Variants of a nanobody against zebrafish WDR83

The starting design was a nanobody modelled against WD repeat domain-containing protein 83 (wdr83) from Danio rerio. It sat with all three of its CDR loops on a surface formed mostly by target loops.

Target sequence: MAFPQPRPQAPQLPQHLWRTVDCQQGAVRAVRFNADGNYLLTCGSDKSLKLWSVSRGTLLKTYSGHGYEVLDADGSYDNSQLCSCSSDKTVILWDVASGQVTRKLRGHAGKVNCVQFNEEATVMLSGSIDGTVRCWDTRSRRMEPIQILDESQDGISSLKVSEHELLTGSVDGRVRRYDLRMGQLQVDYIGSPITCVCFSRDGQCTLSSSLDSTVRLLDKSTGEMLGEYSGHVNKGYKLDCCLTDKDTHVLSCSEDGHVYYWDLVEGSLTLKLPVGKAVVQSLSFHPTEPRLLTSMEGRVQVWGAEPEDAAENES

Starting nanobody: QVQLVETGGGLVQPGGSLRLSCTASGFTFAQYWMNWVRQAPGKGLEWLSGISVGHTNTYYADSVKGRFTISRDNAKNTLYLQMNSLQPDDTAVYFCARLPDEWEKWSGYFDYWGQGTQVTVSS

The two are predicted to dock like this:
């Protein structure tokens, strides 16, 4: 009598609340892991950016300098710098340890919706309602952008950088992928205002969310649609989407107070995570572990794959 | 000071057409989503149409879809509404309105309004 071989264990999904952080920043417009996943950033409607320890849930530093709401932020790979963008039309580069503004970069004609470092943190990229992406040299005292990308016909809502590629989402319903080394541009037409874009972890796919309440997975090289995920509500907010740490599931925020999980390959809903009774505005997935951040109003929550005392397992 | 001034209203016969204009000043027009709203005699406000800053995304209430077209000219700080196939129940004061944040829930909150222009559809 032959025994069946053990099945591979199903991927664990972050569905257990580990921690709630009351940020005291008004509405938290964006929540982001840093590159190693040990810290998180909160972007406040009160004009502040805050840095927190994920494992302890404690505030480490507050960064004040924006004149209006902070809309997005990113940390450099070495944890030495932060960048942020705001409704005040600026991008700020911060020194993490001192909390001082290194640069306050002007030039966008409207609010700046998204910002990210490249992998080496030699460049910051920002996207604005003015329809431009601007590239800023972090190492230079120069205050002008080193490049302006103006192909978009409407506002930029989201951008992501991976290696030598820049992915952008626009209100014009298009996802654009720039190969910055080769100077090439690929355009994928979605047909509804884009709210968030990201790469798959393996770098072979792109994911986009849009105001038709649909998340779409495309093959990066061909532009072929590989998956379409719906059932959530995204009609009027800039909501985040992402892939899990191992590219097994697609996630989206929703206006109904849930985070939705779909199986990447089958497209079926796996989990409808109740976060609360207001719009879940932002999410961030840990770079390497099944751990999720959510923001809803002024509250950030940390979710893990198992109900546990996770504090004992972290340094 | 933010100002929005509507023009182009008037009397028109059923089936006719009008083009409304809204001239903006006191703010960076090109950076705001803009809208048209109307108020018929004795009725509440009715949202009609909205347009993104780059004009690539337009929205319409079901009552006007297919008959009305919103557009904008950011160089002239002007919002337009082309109204075709007008009927007596389109009689109203028409307002342009500024949306303060494109990424907030639509609750009918507009922070600045024009004074309105009268459109009357009758034979």
């Amino acid at each position: 009598m032959a025994f069946p071989q053990p099945r591979p264990q199903a991927p664990q999904l972050p569905q257990h609340l580990w921690r709630t952080v009351d940020c005291q920043q008004g509405a938290v417009r964006a929540v982001r892991f840093n590159a190693d996943g040990n810290y998180l950033l909160t972007c406040g409607s009160d004009k502040s950016l805050k840095l927190w320890s994920v494992s302890r849930g404690t505030l480490l530093k507050t960064y004040s300098g924006h004149g209006y709401e902070v809309l997005d932020a990113d940390g450099s790979y070495d944890n030495s710098q932060l960048c942020s963008c705001s409704s005040d039309k600026t991008v700020i580069l911060w020194d993490v340890a001192s909390g001082q503004v290194t640069r306050k970069l002007r030039g966008h004609a409207g609010k700046v919706n998204c910002v990210q470092f490249n992998e080496e943190a030699t460049v910051m990229l920002s996207g604005s309602i003015d329809g431009t992406v601007r590239c800023w040299d972090t190492r230079s005292r120069r205050m002008e952008p080193i490049q302006i990308l103006d192909e978009s016909q409407d506002g930029i809502s989201s951008l992501k950088v991976s290696e030598h590629e820049l992915l952008t989402g626009s209100v014009d319903g298009r996802v654009r992928r720039y190969d910055l080394r080769m100077g090439q541009l690929q355009v994928d037409y979605i047909g509804s205002p884009i709210t968030c874009v990201c790469f798959s972890r393996d770098g072979q796919c792109t994911l986009s969310s849009s105001l038709d309440s649909t998340v779409r997975l495309l093959d990066k090289s061909t532009g072929e649609m590989l998956g379409e995920y719906s059932g959530h509500v995204n009609k009027g907010y800039k909501l985040d989407c992402c892939l899990t740490d191992k590219d097994t599931h697609v996630l989206s925020c929703s206006e109904d107070g849930h985070v939705y999980y779909w199986d990447l390959v089958e497209g079926s809903l796996t989990l409808k995570l109740p976060v609360g009774k207001a719009v879940v505005q932002s999410l961030s997935f840990h770079p390497t572990e099944p751990r999720l951040l959510t923001s809803m109003e002024g509250r950030v929550q940390v979710w893990g794959a198992e109900p546990e005392d996770a504090a004992e397992n972290e340094s | 000071q933010v100002q929005l001034v509507e023009t182009g209203g008037g009397l028109v016969q059923p089936g006719g057409s009008l083009r409304l204009s809204c001239t903006a000043s006191g703010f960076t027009f090109a950076q705001y989503w803009m809208n048209w709203v109307r108020q018929a005699p004795g009725k509440g406000l009715e949202w009609l149409s909205g347009i993104s800053v780059g004009h690539t995304n337009t929205y319409y209430a079901d009552s006007v879809k297919g008959r009305f077209t919103i557009s904008r000219d950011n160089a002239k700080n002007t919002l337009y509404l082309q109204m075709n196939s007008l009927q007596p129940d389109d009689t109203a004061v028409y307002f342009c309105a500024r949306l303060p944040d494109e990424w907030e829930k639509w609750s009918g909150y507009f922070d600045y309004w024009g004074q309105g222009t009268q459109v009357t559809v009758s034979s």

Residues are numbered sequentially along each chain, not by an antibody scheme. In CDR1, Gln31 lay against the target's Ala109, Gly110 and Asp130. CDR2 gathered hydrogen bonds around target Asp154 and touched Ile129 and Pro193. CDR3 paired its acidic residues with target Lys111 and Arg29, and laid its Trp103 across a broad patch around target Val171. Every structure here, like every gain, loss or tie, was a computational estimate rather than a measurement.

1. Val53→Thr, in CDR2, was strongly disfavored by the calculation. Valine had rested against target Ile129, whereas the threonine variant could not be placed on the target with confidence. The two side chains have nearly the same shape, so the likely problem was a hydroxyl replacing a methyl beside a hydrophobic partner. The starting design remained the parent sequence, the best so far and the basis for the next edit.

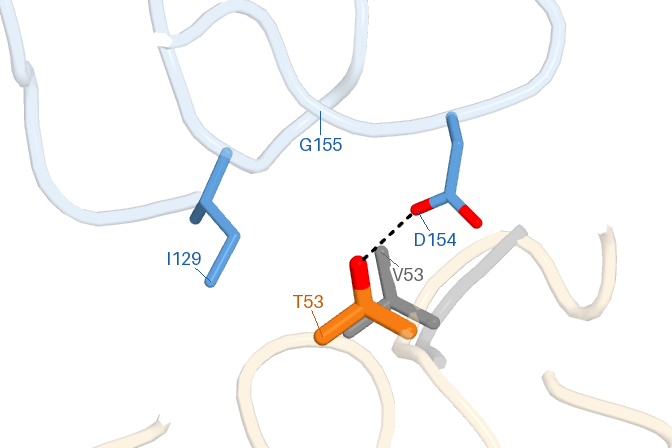
Val53→Thr is shown with target Ile129, Asp154 and Gly155, with the old side chain in gray, the new one in orange and target residues in blue. These views use one predicted model apiece and draw its polar contacts as dashes; only those that persist from model to model count as bonds in the text.

2. With Val53→Ala, computed binding went up slightly. Alanine kept the contact with target Ile129 that valine had made. A single methyl apparently sufficed here, perhaps fitting a little more easily while keeping the spot nonpolar. This variant became the parent sequence.

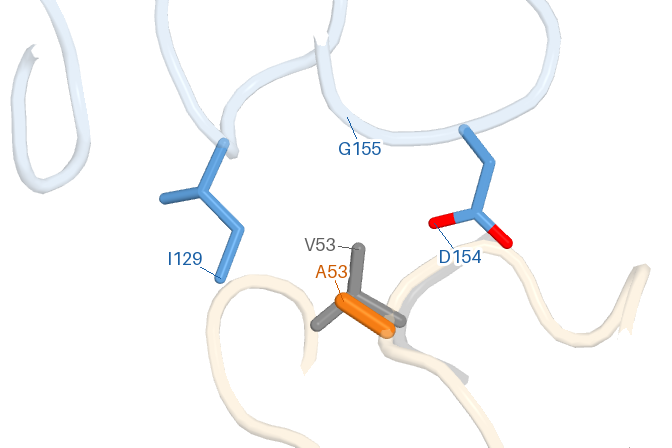
Val53→Ala is shown beside target Ile129, Asp154 and Gly155.

3. Thr56→Val, also in CDR2, was predicted to diminish binding sharply. Threonine had touched target Gln153, Asp154 and Asp172, hydrogen-bonding to Asp154 through both backbone and side chain. With valine, no reliable arrangement emerged. Valine keeps the branched shape but lacks the hydroxyl, which suggested that the side-chain bond to the carboxylate mattered. Thr56 stayed.

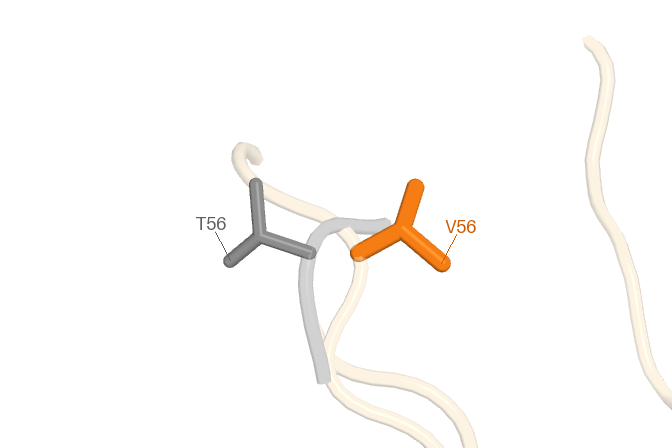
Thr56→Val is shown with the old binder laid onto the new pose, and no target residue lies near enough to be drawn.

4. For Ser52→Ala, the predicted effect was large and negative. This CDR2 serine had also hydrogen-bonded to target Asp154, and without its hydroxyl the nanobody's position became uncertain. A carboxylate at an interface needs donors to replace the water it gives up, and Ser52 probably served that purpose. The edit was dropped.

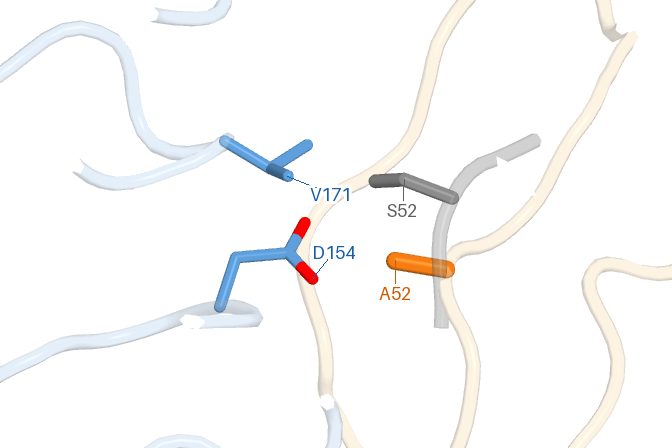
Ser52→Ala appears with target Asp154 and Val171.

5. In CDR3, Lys105→Glu sent computed binding far down. Lysine had lain against target Gly236 without forming a salt bridge, and the glutamate variant gave no trustworthy complex to inspect. Another negative charge may have been poorly tolerated in a loop that already carried Asp101, Glu102 and Glu104. The parent sequence was unchanged.

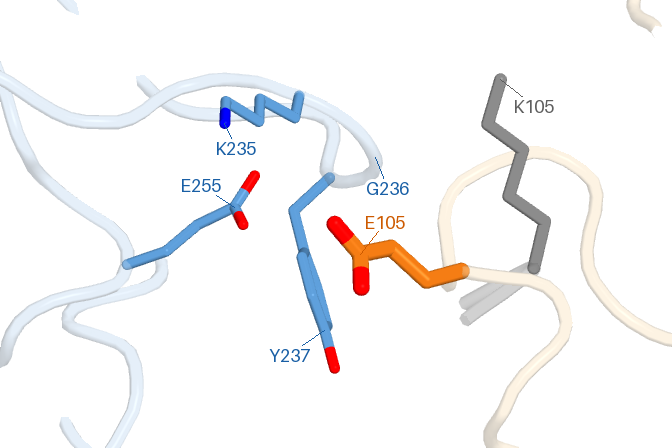
Lys105→Glu is shown among target Lys235, Gly236, Tyr237 and Glu255.

6. The Trp103→Asp variant was predicted to bind far more weakly. In the parent sequence, this CDR3 tryptophan spanned the target's Ser157, Val171, Leu211, Tyr237 and Lys238. With aspartate, the model settled on no dependable placement. A small, charged group presumably could not replace the broad indole surface, although the variant did not separate lost size from added charge. Tryptophan was retained.

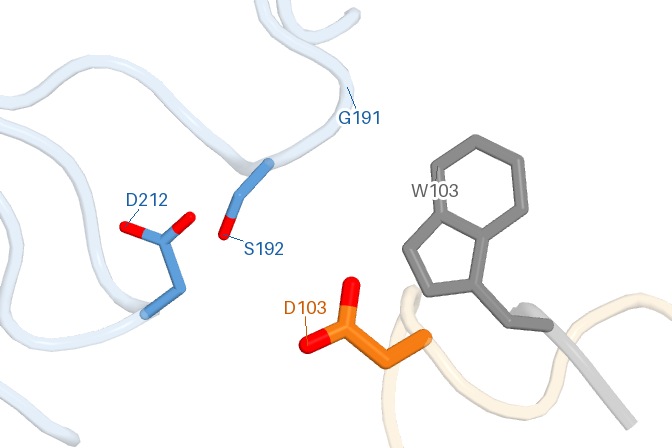
Trp103→Asp is shown with the old binder laid onto the new pose, alongside target Gly191, Ser192 and Asp212.

7. Lys105→Met was predicted to boost binding greatly. Methionine touched target Gly236 just as lysine had. Nearby, the binder's Trp106 gained a hydrogen bond to the backbone of target Lys235, while its Trp103 lost contact with target Leu211. Taken with the glutamate result, this suggested that position 105 preferred an uncharged chain, which costs less to remove from water. The edit joined Ala53 in the parent sequence.

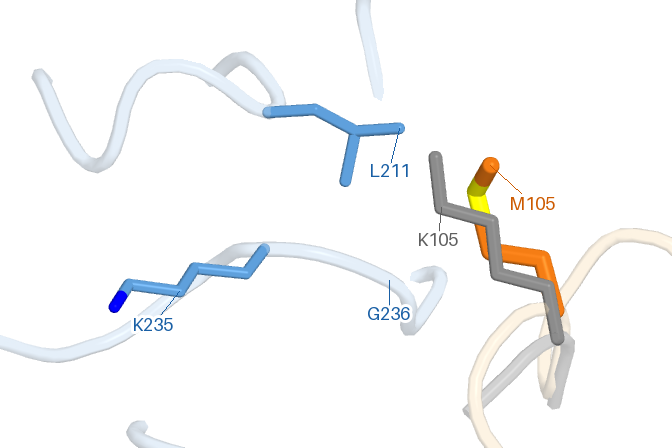
Lys105→Met appears beside target Leu211, Lys235 and Gly236.

8. Asp101→Glu, in CDR3, was heavily disfavored by the calculation. Aspartate had formed a salt bridge with target Lys111, but the glutamate variant had no convincing bound arrangement. The charge was the same, so the extra methylene was the likely cause, perhaps misplacing the carboxylate or disturbing the loop. Asp101 was kept.

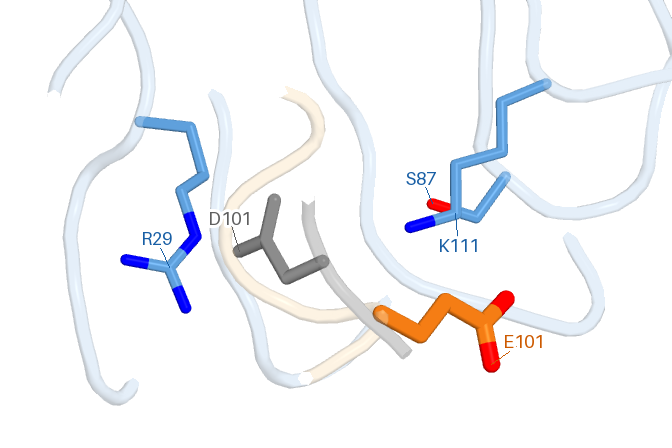
Asp101→Glu is shown with target Arg29, Ser87 and Lys111.

9. Gln31→Phe/Thr56→Tyr/Asn57→Phe had a strongly negative predicted effect. In CDR1, Phe31 added contact with target Ile129 but lost glutamine's hydrogen bond to the Asp130 backbone. In CDR2, Phe57 gave up a bond to the backbone of target Val171 and spread over Asp172, Gly173 and Gly191 through Pro193. Tyr56 still touched target Gln153 and Asp172 but no longer bonded to Asp154.

The binder's Ser52 also lost target Asp154, and its Ala53 lost Ile129. New contacts from binder Trp33, Trp103 and Met105 did not compensate. Disruption around Asp154 was a plausible cause, consistent with variants 3 and 4, but no single edit could be blamed. None was carried forward.

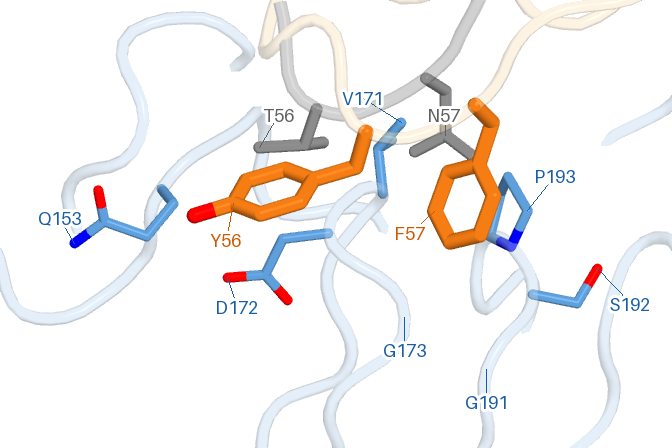
Asn57→Phe and Thr56→Tyr are shown with target Gln153, Val171, Asp172, Gly173, Gly191, Ser192 and Pro193.

10. Computed binding went down steeply with Ala53→Arg. Alanine had sat against target Ile129, and arginine left the complex poorly defined. A long, charged chain probably suited neither the space nor its hydrophobic neighbor. All the residues tried here pointed toward a small, nonpolar side chain, and alanine stayed.

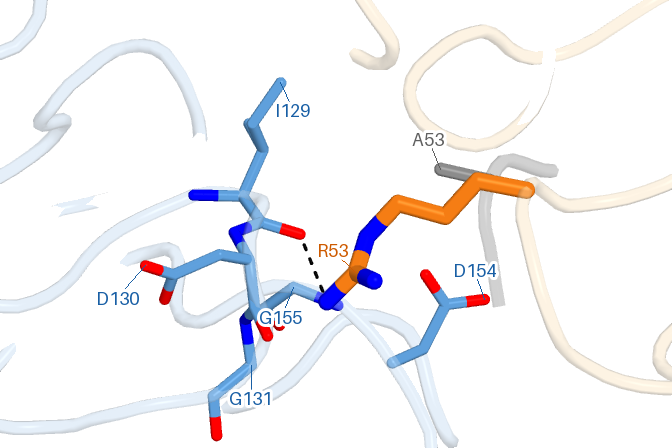
Ala53→Arg appears among target Ile129, Asp130, Gly131, Asp154 and Gly155.

11. The Gln31→Met/Asn57→Tyr/Trp106→Phe variant was predicted to bind more tightly. The old residues had hydrogen-bonded to the target backbone at Asp130, Val171 and Lys235, respectively, and those bonds gave way to packing. Met31 kept target Ala109, Gly110 and Asp130 and added Ile129. Tyr57 kept target Pro193 and reached Leu211, while Phe106, in CDR3, met target Gly236.

The binder's Met105 also gained contact with target Leu211 and a backbone-to-backbone hydrogen bond with Gly236. Added nonpolar contact, with the Asp154 bonds intact, may explain the gain, though no edit was tested alone. All three entered the parent sequence.

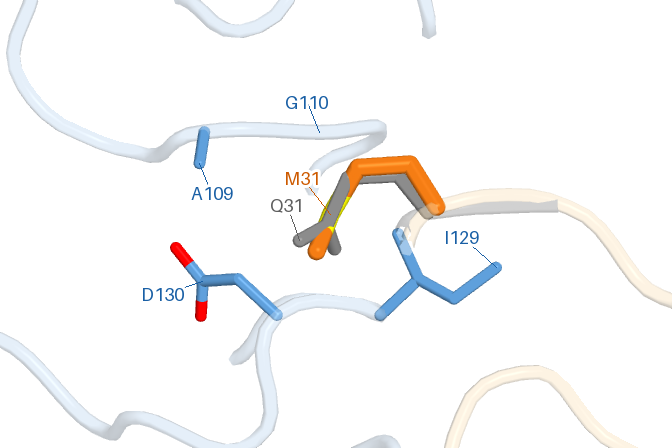
Gln31→Met is shown with target Ala109, Gly110, Ile129 and Asp130.

12. Glu104→Asp, in CDR3, left computed binding about the same. The shorter acid lost the salt bridge to target Arg29 but kept the backbone bond with Gly236 and the contact with Tyr237, to which it added a hydrogen bond. Binder Met31 also slipped away from target Ile129. The gains and losses seemed to cancel, and the parent sequence kept glutamate.

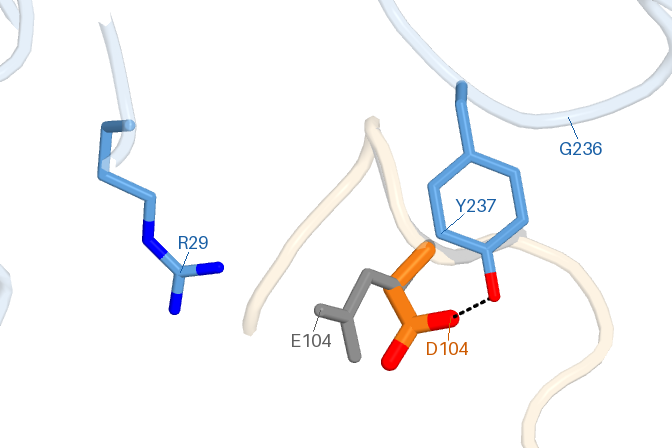
Glu104→Asp appears beside target Arg29, Gly236 and Tyr237.

13. Glu102→Tyr was predicted to diminish binding. This CDR3 glutamate had formed a salt bridge with target Lys111, whereas tyrosine hydrogen-bonded to Asn113 and lay against both it and Ile129. Meanwhile, binder Trp103 traded target Val171 for Thr195. The charge pair was apparently worth more than the ring's new contacts, and the edit was set aside.

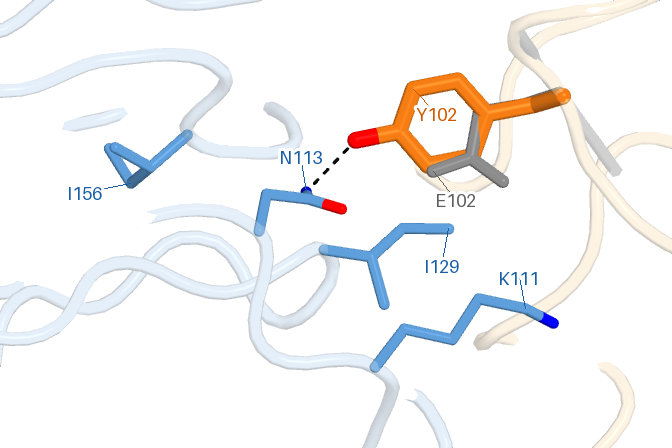
Glu102→Tyr is shown with target Lys111, Asn113, Ile129 and Ile156.

14. The calculation disfavored Met31→Trp. Tryptophan retained target Ala109, Ile129 and Asp130 but lost Gly110. Elsewhere, binder Glu102 gained packing against target Lys111, while binder His55 lost its backbone hydrogen bond to Asp154. The rigid ring may have fitted less well than flexible methionine and shifted the neighboring CDR2. Met31 remained.

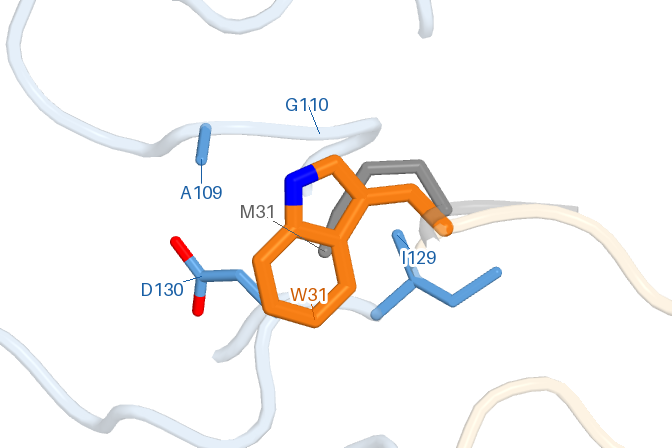
Met31→Trp appears with target Ala109, Gly110, Ile129 and Asp130.

The best design overall was variant 11, carrying Gln31→Met/Val53→Ala/Asn57→Tyr/Lys105→Met/Trp106→Phe. It was predicted to bind far more tightly than the start, with a confidently modelled interface.

Final nanobody: QVQLVETGGGLVQPGGSLRLSCTASGFTFAMYWMNWVRQAPGKGLEWLSGISAGHTYTYYADSVKGRFTISRDNAKNTLYLQMNSLQPDDTAVYFCARLPDEWEMFSGYFDYWGQGTQVTVSS

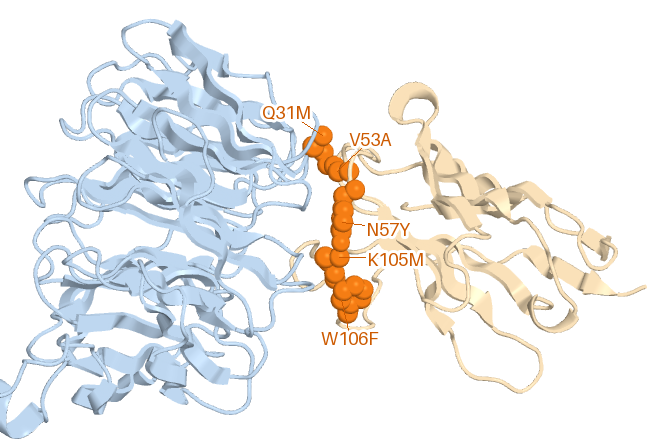
The whole final complex is shown with the target in pale blue, the binder in pale orange and the side chains that differ from the start as orange spheres.

So what did this target want from a binder? In CDR2, the predictions favored small hydroxyl side chains at 52 and 56, joining the loop's backbone in bonding to target Asp154, and a small nonpolar residue at 53 against target Ile129. In CDR3, they favored Glu102 paired with target Lys111, a broad tryptophan at 103 and uncharged methionine at 105. Aspartate was preferred to glutamate at 101, although its salt bridge was not seen in the final model, while either acid served at 104. Met31, Tyr57 and Phe106 were favored as a group.

The predictions argued against removing the donors around target Asp154, placing polar or charged groups at binder position 53, putting acids at 103 or 105, trading the charge at 102 for a ring, or enlarging 31 to tryptophan. Extra packing was favored when the bonds to target Asp154 and Lys111 survived it.